The target is a PemK/MazF family toxin from a type II toxin-antitoxin system in Verrucomicrobiota. The site, approached here by a nanobody, spans a stretch of loops and strands and the face of a helix, with a mix of hydrophobic and charged side chains. All structures and binding outcomes here are computed, not measured.

Target sequence: MPLARRGEIWLIDLGFAAKTRPAVVLSVGFSDDERAIVSFVPRTTSVRGTRYEVPHIARGFEPGAFDAQGISGLPSAKLIRKLGGVEPAVLAAVEDSVRRWLGLA

Starting nanobody: EVQLVESGGGLVQPGGSLTLSCAASGSVSGILATAWYRQAPGKKRELVAGISSSGDTGYMDSVKGRFTISRDNAKNSVYLQMNSLRAEDTAVYYCAAFHAGAGDNNWYWGQGTLVTVSS

Predicted starting complex, target first:
């Protein structure tokens, strides 16, 4: 399957209750001797306006936000299909929110 | 820093129309998105409509076809045109802007404006 790239939005199989969710990929690519894992921030339409949410208003999507508090990793095989990508400024904002959530400089 | 001032709320009959305004000042060039939220008594705040810096718009399902969000860049203002209003639209409406700058909190909120839909 194609390698997911940073800033791409993918539909991801969360593995329970037939639940799928759009998410923005943050991880870099992996080589054959590394784990086939993708790290991502899920998109929610249950937006609260927290400092860890980055709003995402885009054609083809119900209004929502990327919720940095939900940052996760799953096998790359859980990626279902690419839905698009985010603008560089939105990706940078998601990165900043993850940094803030995880307590990183 | 961004300051947001809402106006246009009020009492309106079911089926009526109202236009909400949100005027932004300060560091407006860094705003990535402006959105209208609403909160009814005893309910959680919910996202009603949003507009991105590129002009893309989005609406919650219950307001599609009735509400229109728009932006006037010359006035640094975002508007919510609300048509065919229903009792369930009664809420305090908040304008919120997300600013791309570094900091502890990127969200800026207005004071809220009350919309009451009642006969």
């Amino acid at each position: 399957m194609p390698l997911a790239r940073r800033g791409e939005i993918w539909l991801i199989d969360l593995g329970f209750a037939a639940k799928t969710r759009p998410a923005v990929v943050l991880s870099v690519g992996f080589s054959d001797d590394e784990r086939a894992i993708v790290s991502f921030v899920p998109r929610t339409t249950s937006v609260r306006g927290t400092r860890y949410e980055v709003p995402h208003i885009a054609r083809g999507f119900e209004p929502g936000a990327f919720d940095a508090q939900g940052i996760s990793g799953l096998p790359s095989a859980k990626l279902i299909r690419k839905l698009g990508g985010v603008e560089p400024a939105v990706l940078a904002a998601v990165e900043d929110s993850v940094r803030r959530w995880l307590g990183l400089a | 820093e961004v300051q947001l001032v809402e106006s246009g709320g009020g009492l309106v009959q079911p089926g009526g129309s109202l236009t909400l305004s949100c005027a932004a000042s300060g560091s407006v060039s860094g705003i990535l998105a402006t959105a209208w939220y609403r909160q009814a008594p005893g309910k959680k705040r919910e996202l009603v409509a949003g507009i991105s810096s590129s002009g893309d718009t989005g609406y919650m399902d219950s307001v599609k076809g009735r509400f229109t969000i728009s932006r006037d860049n010359a006035k640094n203002s975002v508007y919510l045109q609300m048509n065919s209003l229903r009792a369930e639209d009664t809420a305090v409406y908040y304008c919120a802007a997300f600013h791309a700058g570094a900091g502890d909190n990127n969200w800026y909120w207005g004071q809220g404006t009350l919309v009451t839909v009642s006969s």

Numbering is sequential along each chain, not by an antibody scheme. Residues belong to the nanobody unless marked as the target's.

## Candidate 1: position 50

With serine in place of Gly50 in CDR2, computed binding goes down sharply. The glycine only grazes target Ile57, and with serine the model finds no reliable placement for the nanobody. There may be little room for a side chain here, and the starting design remains the baseline.

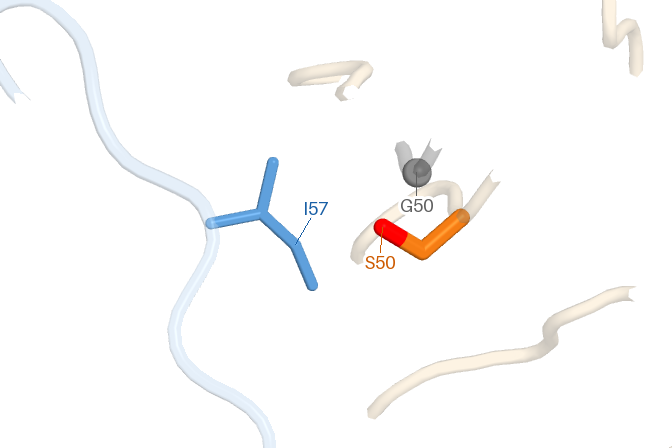
Serine in place of Gly50 near target Ile57, with the old residue gray, the new one orange and the target blue. In every panel, a dashed line is a polar contact in that particular model; some don't hold up in repeat predictions, and the text doesn't count them.

## Candidate 2: position 58

Alanine in place of Gly58 in CDR2 is predicted to improve binding. Where glycine brushes target Ile57 and Pro63, alanine rests against the proline, probably a good hydrophobic partner for its methyl group. Elsewhere, Ser54 gains a hydrogen bond to target Glu87 and Asp61 meets target Glu62, though Asp56 now sits near the like charge of target Glu87. Ala58 joins the baseline.

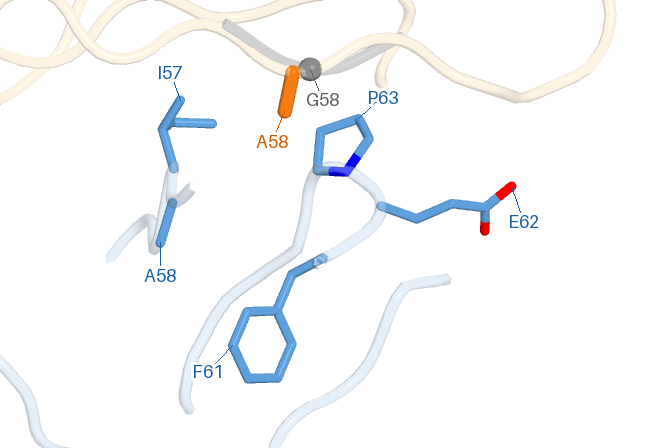
Alanine in place of Gly58, with target Ile57, Glu62 and Pro63.

## Candidate 3: positions 32 and 58

Valine in place of Leu32 in CDR1, together with phenylalanine in place of Ala58, scores far below the baseline. Leu32 normally lies against target Ala89 and Ala58 against target Pro63, but this candidate has no dependable pose. A shortened contact or an oversized ring could be responsible, and the pair does not tell us which.

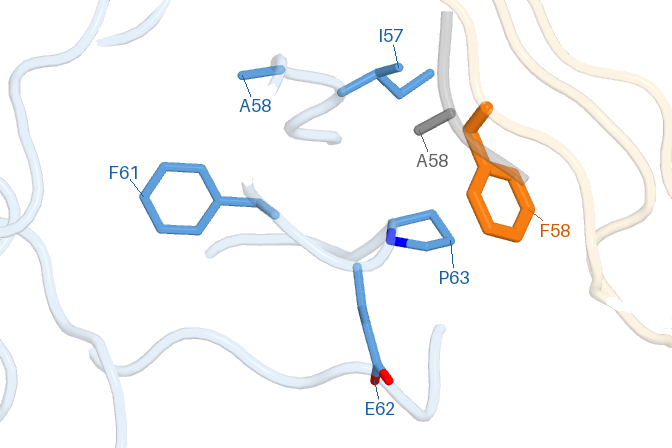
Phenylalanine in place of the nanobody's Ala58, with target Ile57, Phe61 and Pro63.

## Candidate 4: position 105

Histidine in place of Asn105 in CDR3 leaves computed binding about the same. Asparagine leans on target Arg51, while histidine finds no consistent partner, which suggests the arginine contact is worth little. Asn105 stays.

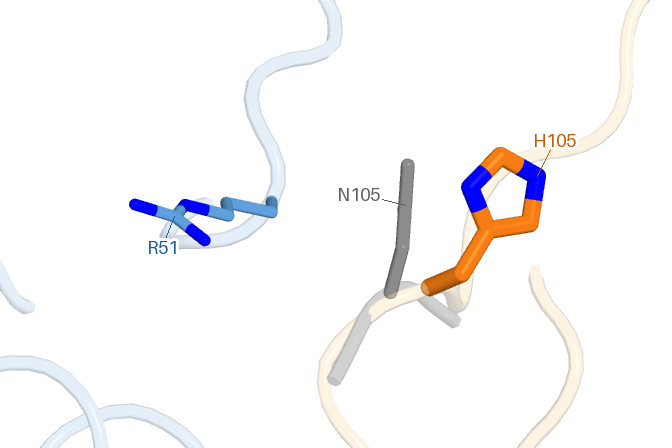
Histidine in place of Asn105, with target Arg51.

## Candidate 5: position 105

Tryptophan in place of Asn105 comes out level in the prediction. The large ring trades target Arg51 for the target helix, covering its Ala93, Asp96 and Arg100 and hydrogen bonding to the aspartate. Asn106 loses its hydrogen bond to target Arg100, which may offset the gain. The baseline is unchanged.

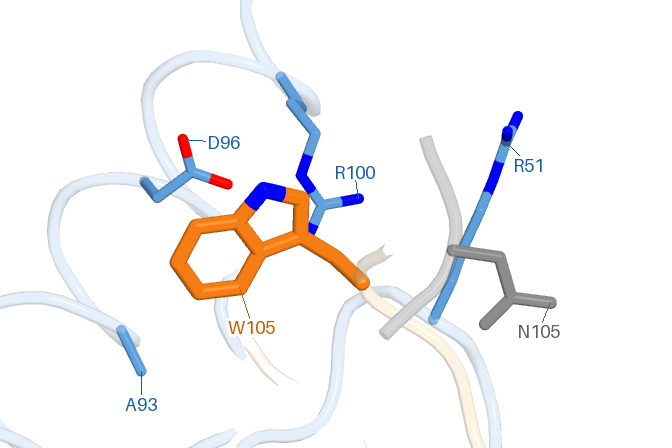
Tryptophan in place of Asn105, with target Arg51, Ala93, Asp96 and Arg100.

## Candidate 6: position 57

Isoleucine in place of Thr57 in CDR2 scores about even with the baseline and is not kept. Both side chains only skim target Ile57, so the extra hydrophobic surface seems to have little to bury itself against.

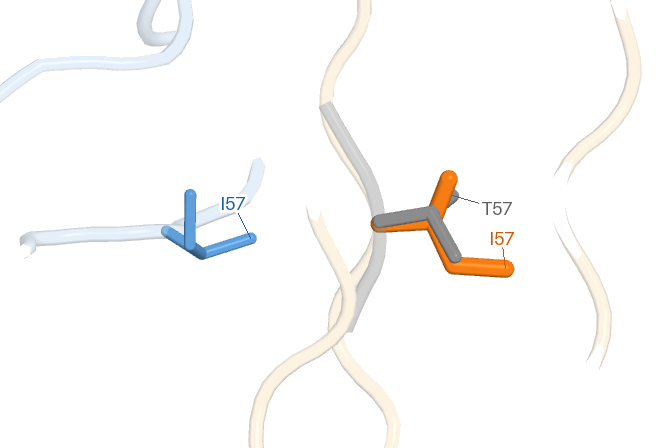
Isoleucine in place of the nanobody's Thr57, with target Ile57.

## Candidate 7: position 104

With asparagine in place of Asp104 in CDR3, the nanobody is about as likely to bind, by the model. Removing a negative charge near target Arg51 and Arg100 might look costly, but both versions make only marginal contact with them here. Asp104 stays.

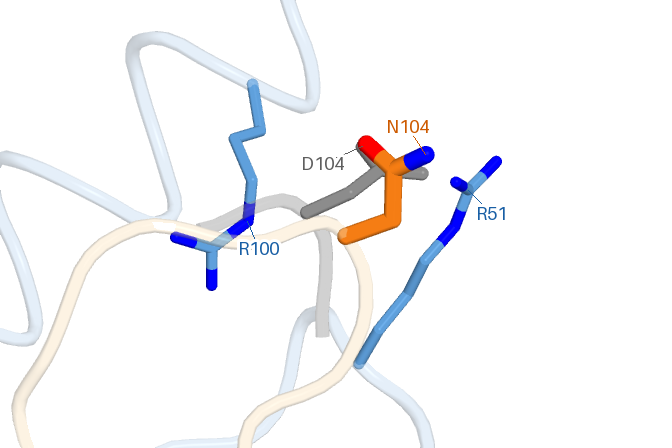
Asparagine in place of Asp104, with target Arg51 and Arg100.

## Candidate 8: positions 98 and 105

Tyrosine in place of Phe98 and tryptophan in place of Asn105, both in CDR3, come out ahead in the prediction. Phe98 contacts target Val54, Pro55 and Ala93, of which tyrosine keeps the proline. Trp105 again settles on the target helix as Asn106 loses its hydrogen bond, and Leu32 now reaches target Val90.

Since tryptophan alone makes little difference, tyrosine appears to matter, by itself or in partnership with it, though its contacts here do not show why. Both mutations enter the baseline.

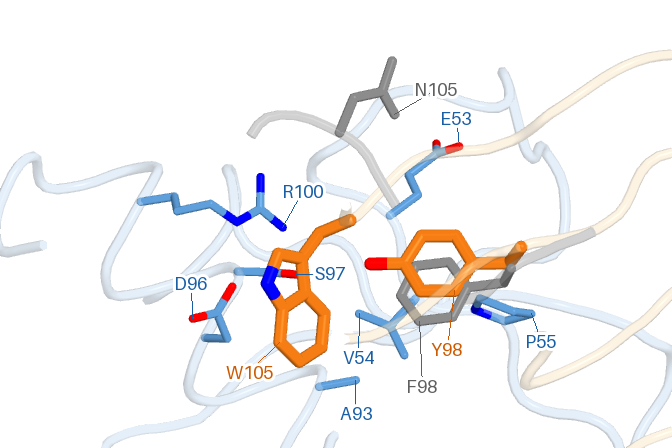
Tyrosine in place of Phe98 and tryptophan in place of Asn105, with target Val54, Pro55, Ala93, Asp96 and Arg100.

## Candidate 9: position 59

Methionine in place of Tyr59 in CDR2 has little predicted effect and is not adopted. Tyrosine lightly touches target Glu62 and Pro63, and methionine just grazes the proline, consistent with a position at the rim of the interface.

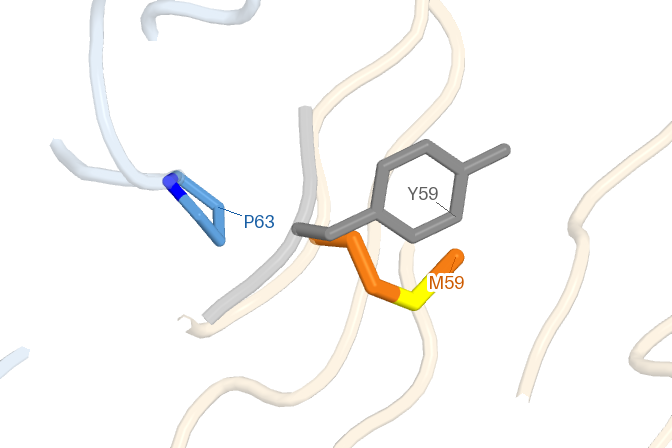
Methionine in place of Tyr59, with target Pro63.

## Candidate 10: positions 33 and 105

Phenylalanine in place of Ala33 in CDR1, plus tyrosine in place of Trp105, is predicted to impair binding severely. In the baseline, Ala33 sits against target Pro55 and Trp105 against the helix, whereas this candidate cannot be placed with confidence. Crowding at the proline is plausible, but neither mutation is tested alone.

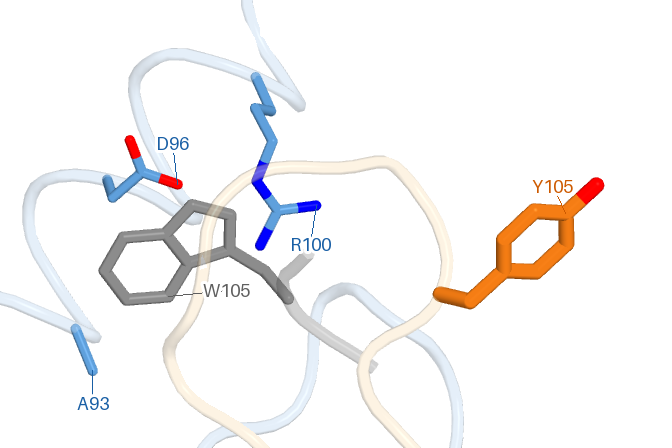
Tyrosine in place of Trp105, with the candidate laid onto the earlier design's pose beside target Ala93, Asp96 and Arg100.

## Candidate 11: positions 58 and 105

With glycine in place of Ala58 and histidine in place of Trp105, computed binding falls a long way. Packing against target Pro63 fades to a light touch, and histidine holds none of tryptophan's helix contacts. A new backbone hydrogen bond from Gly103 to target Arg100 evidently does not compensate. This pair alone cannot apportion the loss.

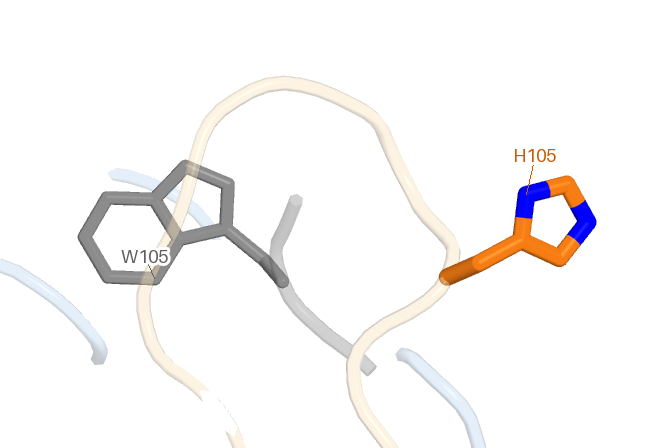
Histidine in place of Trp105, with the old binder laid onto the new pose and no target residue close enough to draw.

## Candidate 12: position 98

Valine in place of Tyr98 makes the nanobody much less likely to bind, by the model. Valine still meets target Pro55, but Ala33 loses that proline, Leu32 loses target Val90 and Asp61 loses target Glu62. Asp104 also ends up near the like charge of target Asp96. The larger aromatic side chain may help seat the surrounding loops.

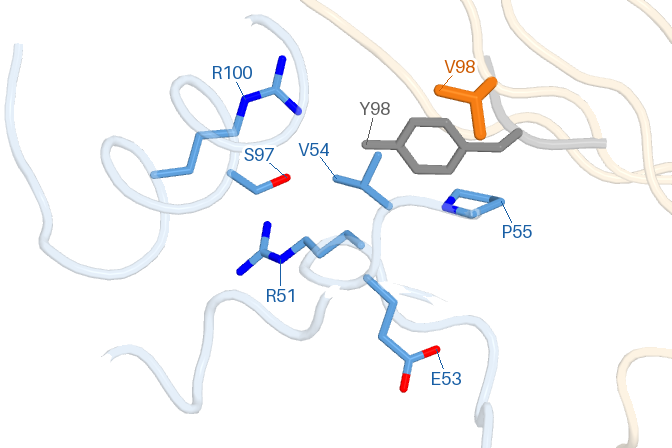
Valine in place of Tyr98, with target Val54, Pro55 and Ser97.

## Candidate 13: position 50

Methionine in place of Gly50 comes out far behind in the prediction. It turns a faint contact into packing against target Pro55 and Ile57, yet Ser54 loses its hydrogen bond to target Glu87 and Leu32 leaves target Val90. Taken with the serine result, this suggests that a side chain here disturbs the wider fit.

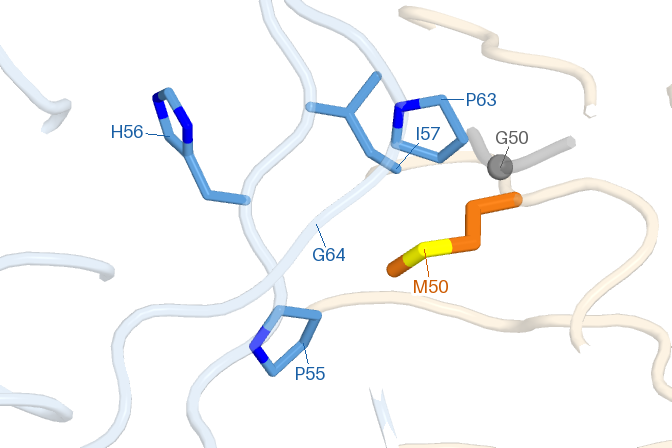
Methionine in place of Gly50, with target Pro55, Ile57 and Pro63.

## Candidate 14: positions 32 and 98

Valine in place of Leu32, combined with tryptophan in place of Tyr98, scores far below the baseline. The shorter valine gives up target Ala89 and Val90. Tryptophan keeps target Pro55, adds target Val54 and Ala93, and hydrogen bonds to the backbone of target Glu53. Lost reach at position 32 is a tempting explanation, but the bulkier ring could also contribute.

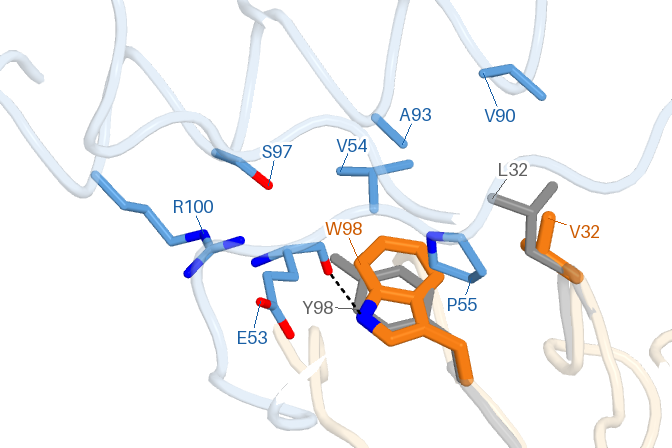
Tryptophan in place of Tyr98 and valine in place of Leu32, with target Glu53, Pro55, Val90 and Ala93.

## Candidate 15: position 58

Glycine in place of Ala58, on its own, sends computed binding steeply down. Contact with target Pro63 loosens, Ser54 loses target Glu87 and Asp61 comes away from target Glu62. This mirrors candidate 2 and supports the idea that a single methyl group steadies this side of the interface.

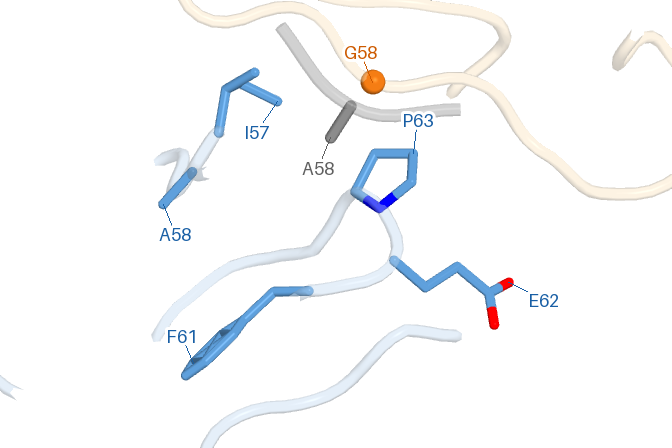
Glycine in place of the nanobody's Ala58, with target Ile57, Glu62 and Pro63.

## Candidate 16: position 105

Phenylalanine in place of Trp105 roughly ties with the baseline in the prediction. It still covers target Ala93 and Asp96, and Tyr98 picks up target Val54. Tryptophan's hydrogen bond and its contact with target Arg100 therefore look dispensable, although Trp105 is retained.

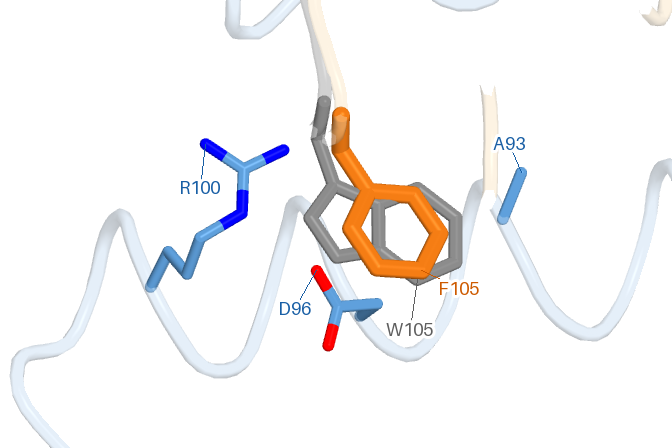
Phenylalanine in place of Trp105, with target Ala93, Asp96 and Arg100.

## Candidate 17: positions 50 and 98

Methionine in place of Gly50 and phenylalanine in place of Tyr98 are together predicted to impair binding greatly. Methionine presses on target Ile57 and Pro63, and phenylalanine on target Val54 and Pro55, while Leu32 loses target Val90 and Asp61 loses target Glu62. Methionine alone already does badly, so this says little about phenylalanine.

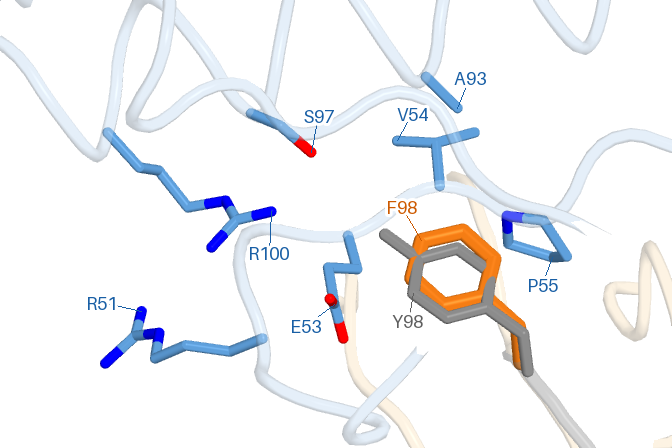
Phenylalanine in place of Tyr98, with target Val54, Pro55 and Ser97.

## Candidate 18: position 100

With lysine in place of Ala100 in CDR3, computed binding goes up. Alanine has no lasting target contact, whereas the long, positive lysine forms a salt bridge with target Asp96, the likely source of the gain. Leu32 shifts from target Val90 to target Pro55, framework Leu47 adds target Gly64, and the Asp61 backbone hydrogen bonds to target Glu62, while Trp105 lets go of target Arg100. Lys100 is kept.

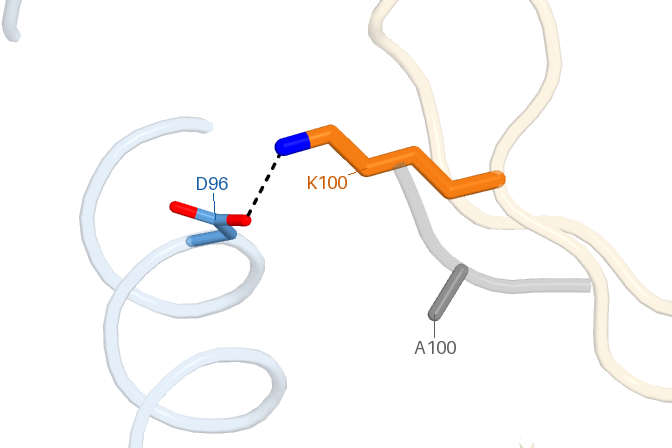
Lysine in place of Ala100, with target Asp96.

## The resulting design and what the predictions favor

Candidate 18 is the best design overall. It carries Ala58, Tyr98, Lys100 and Trp105, and comes out far ahead of the start in the prediction, with a confidently modelled interface.

Final sequence: EVQLVESGGGLVQPGGSLTLSCAASGSVSGILATAWYRQAPGKKRELVAGISSSGDTAYMDSVKGRFTISRDNAKNSVYLQMNSLRAEDTAVYYCAAYHKGAGDWNWYWGQGTLVTVSS

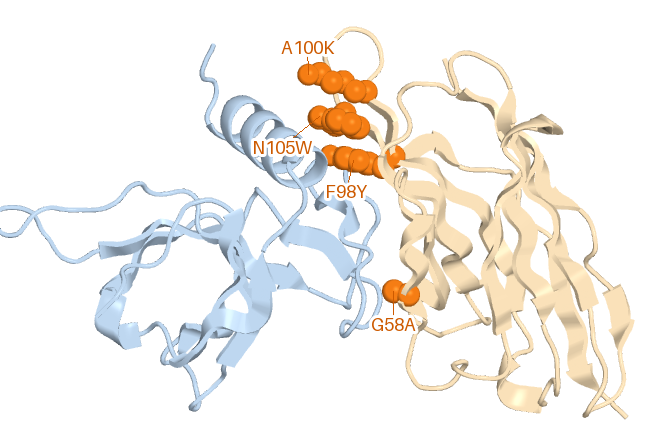
The whole final complex, with the target pale blue, the nanobody pale orange and the side chains that differ from the start as orange spheres.

The predictions favor a close hydrophobic fit around target Pro55 and Pro63. Leu32, Ala33, Tyr98 and Trp107 gather around the first, while Leu47 and Ala58 meet the second, and framework Tyr37 and Leu47 cover target Val47. Size seems to matter, with alanine preferred at 58, glycine at 50 and tyrosine at 98. In the final model, that tyrosine hydrogen bonds to target Ser97 and the backbone of target Arg51, while Trp107 bonds to the backbone of target Thr50 and Glu53.

Along the target helix, the predictions favor a positive side chain at 100 to pair with target Asp96. Asp104 pairs with target Arg100 in the final model and Trp105 covers target Ala93 and Asp96, though both positions tolerate the single mutations tried, as do 57 and 59.

The changes to avoid are adding a side chain at 50, removing the methyl at 58 and shrinking 98 to valine, even when new contacts appear. Large rings at 33 or 58 and a shorter side chain at 32 also look risky, but that evidence comes only from paired mutations.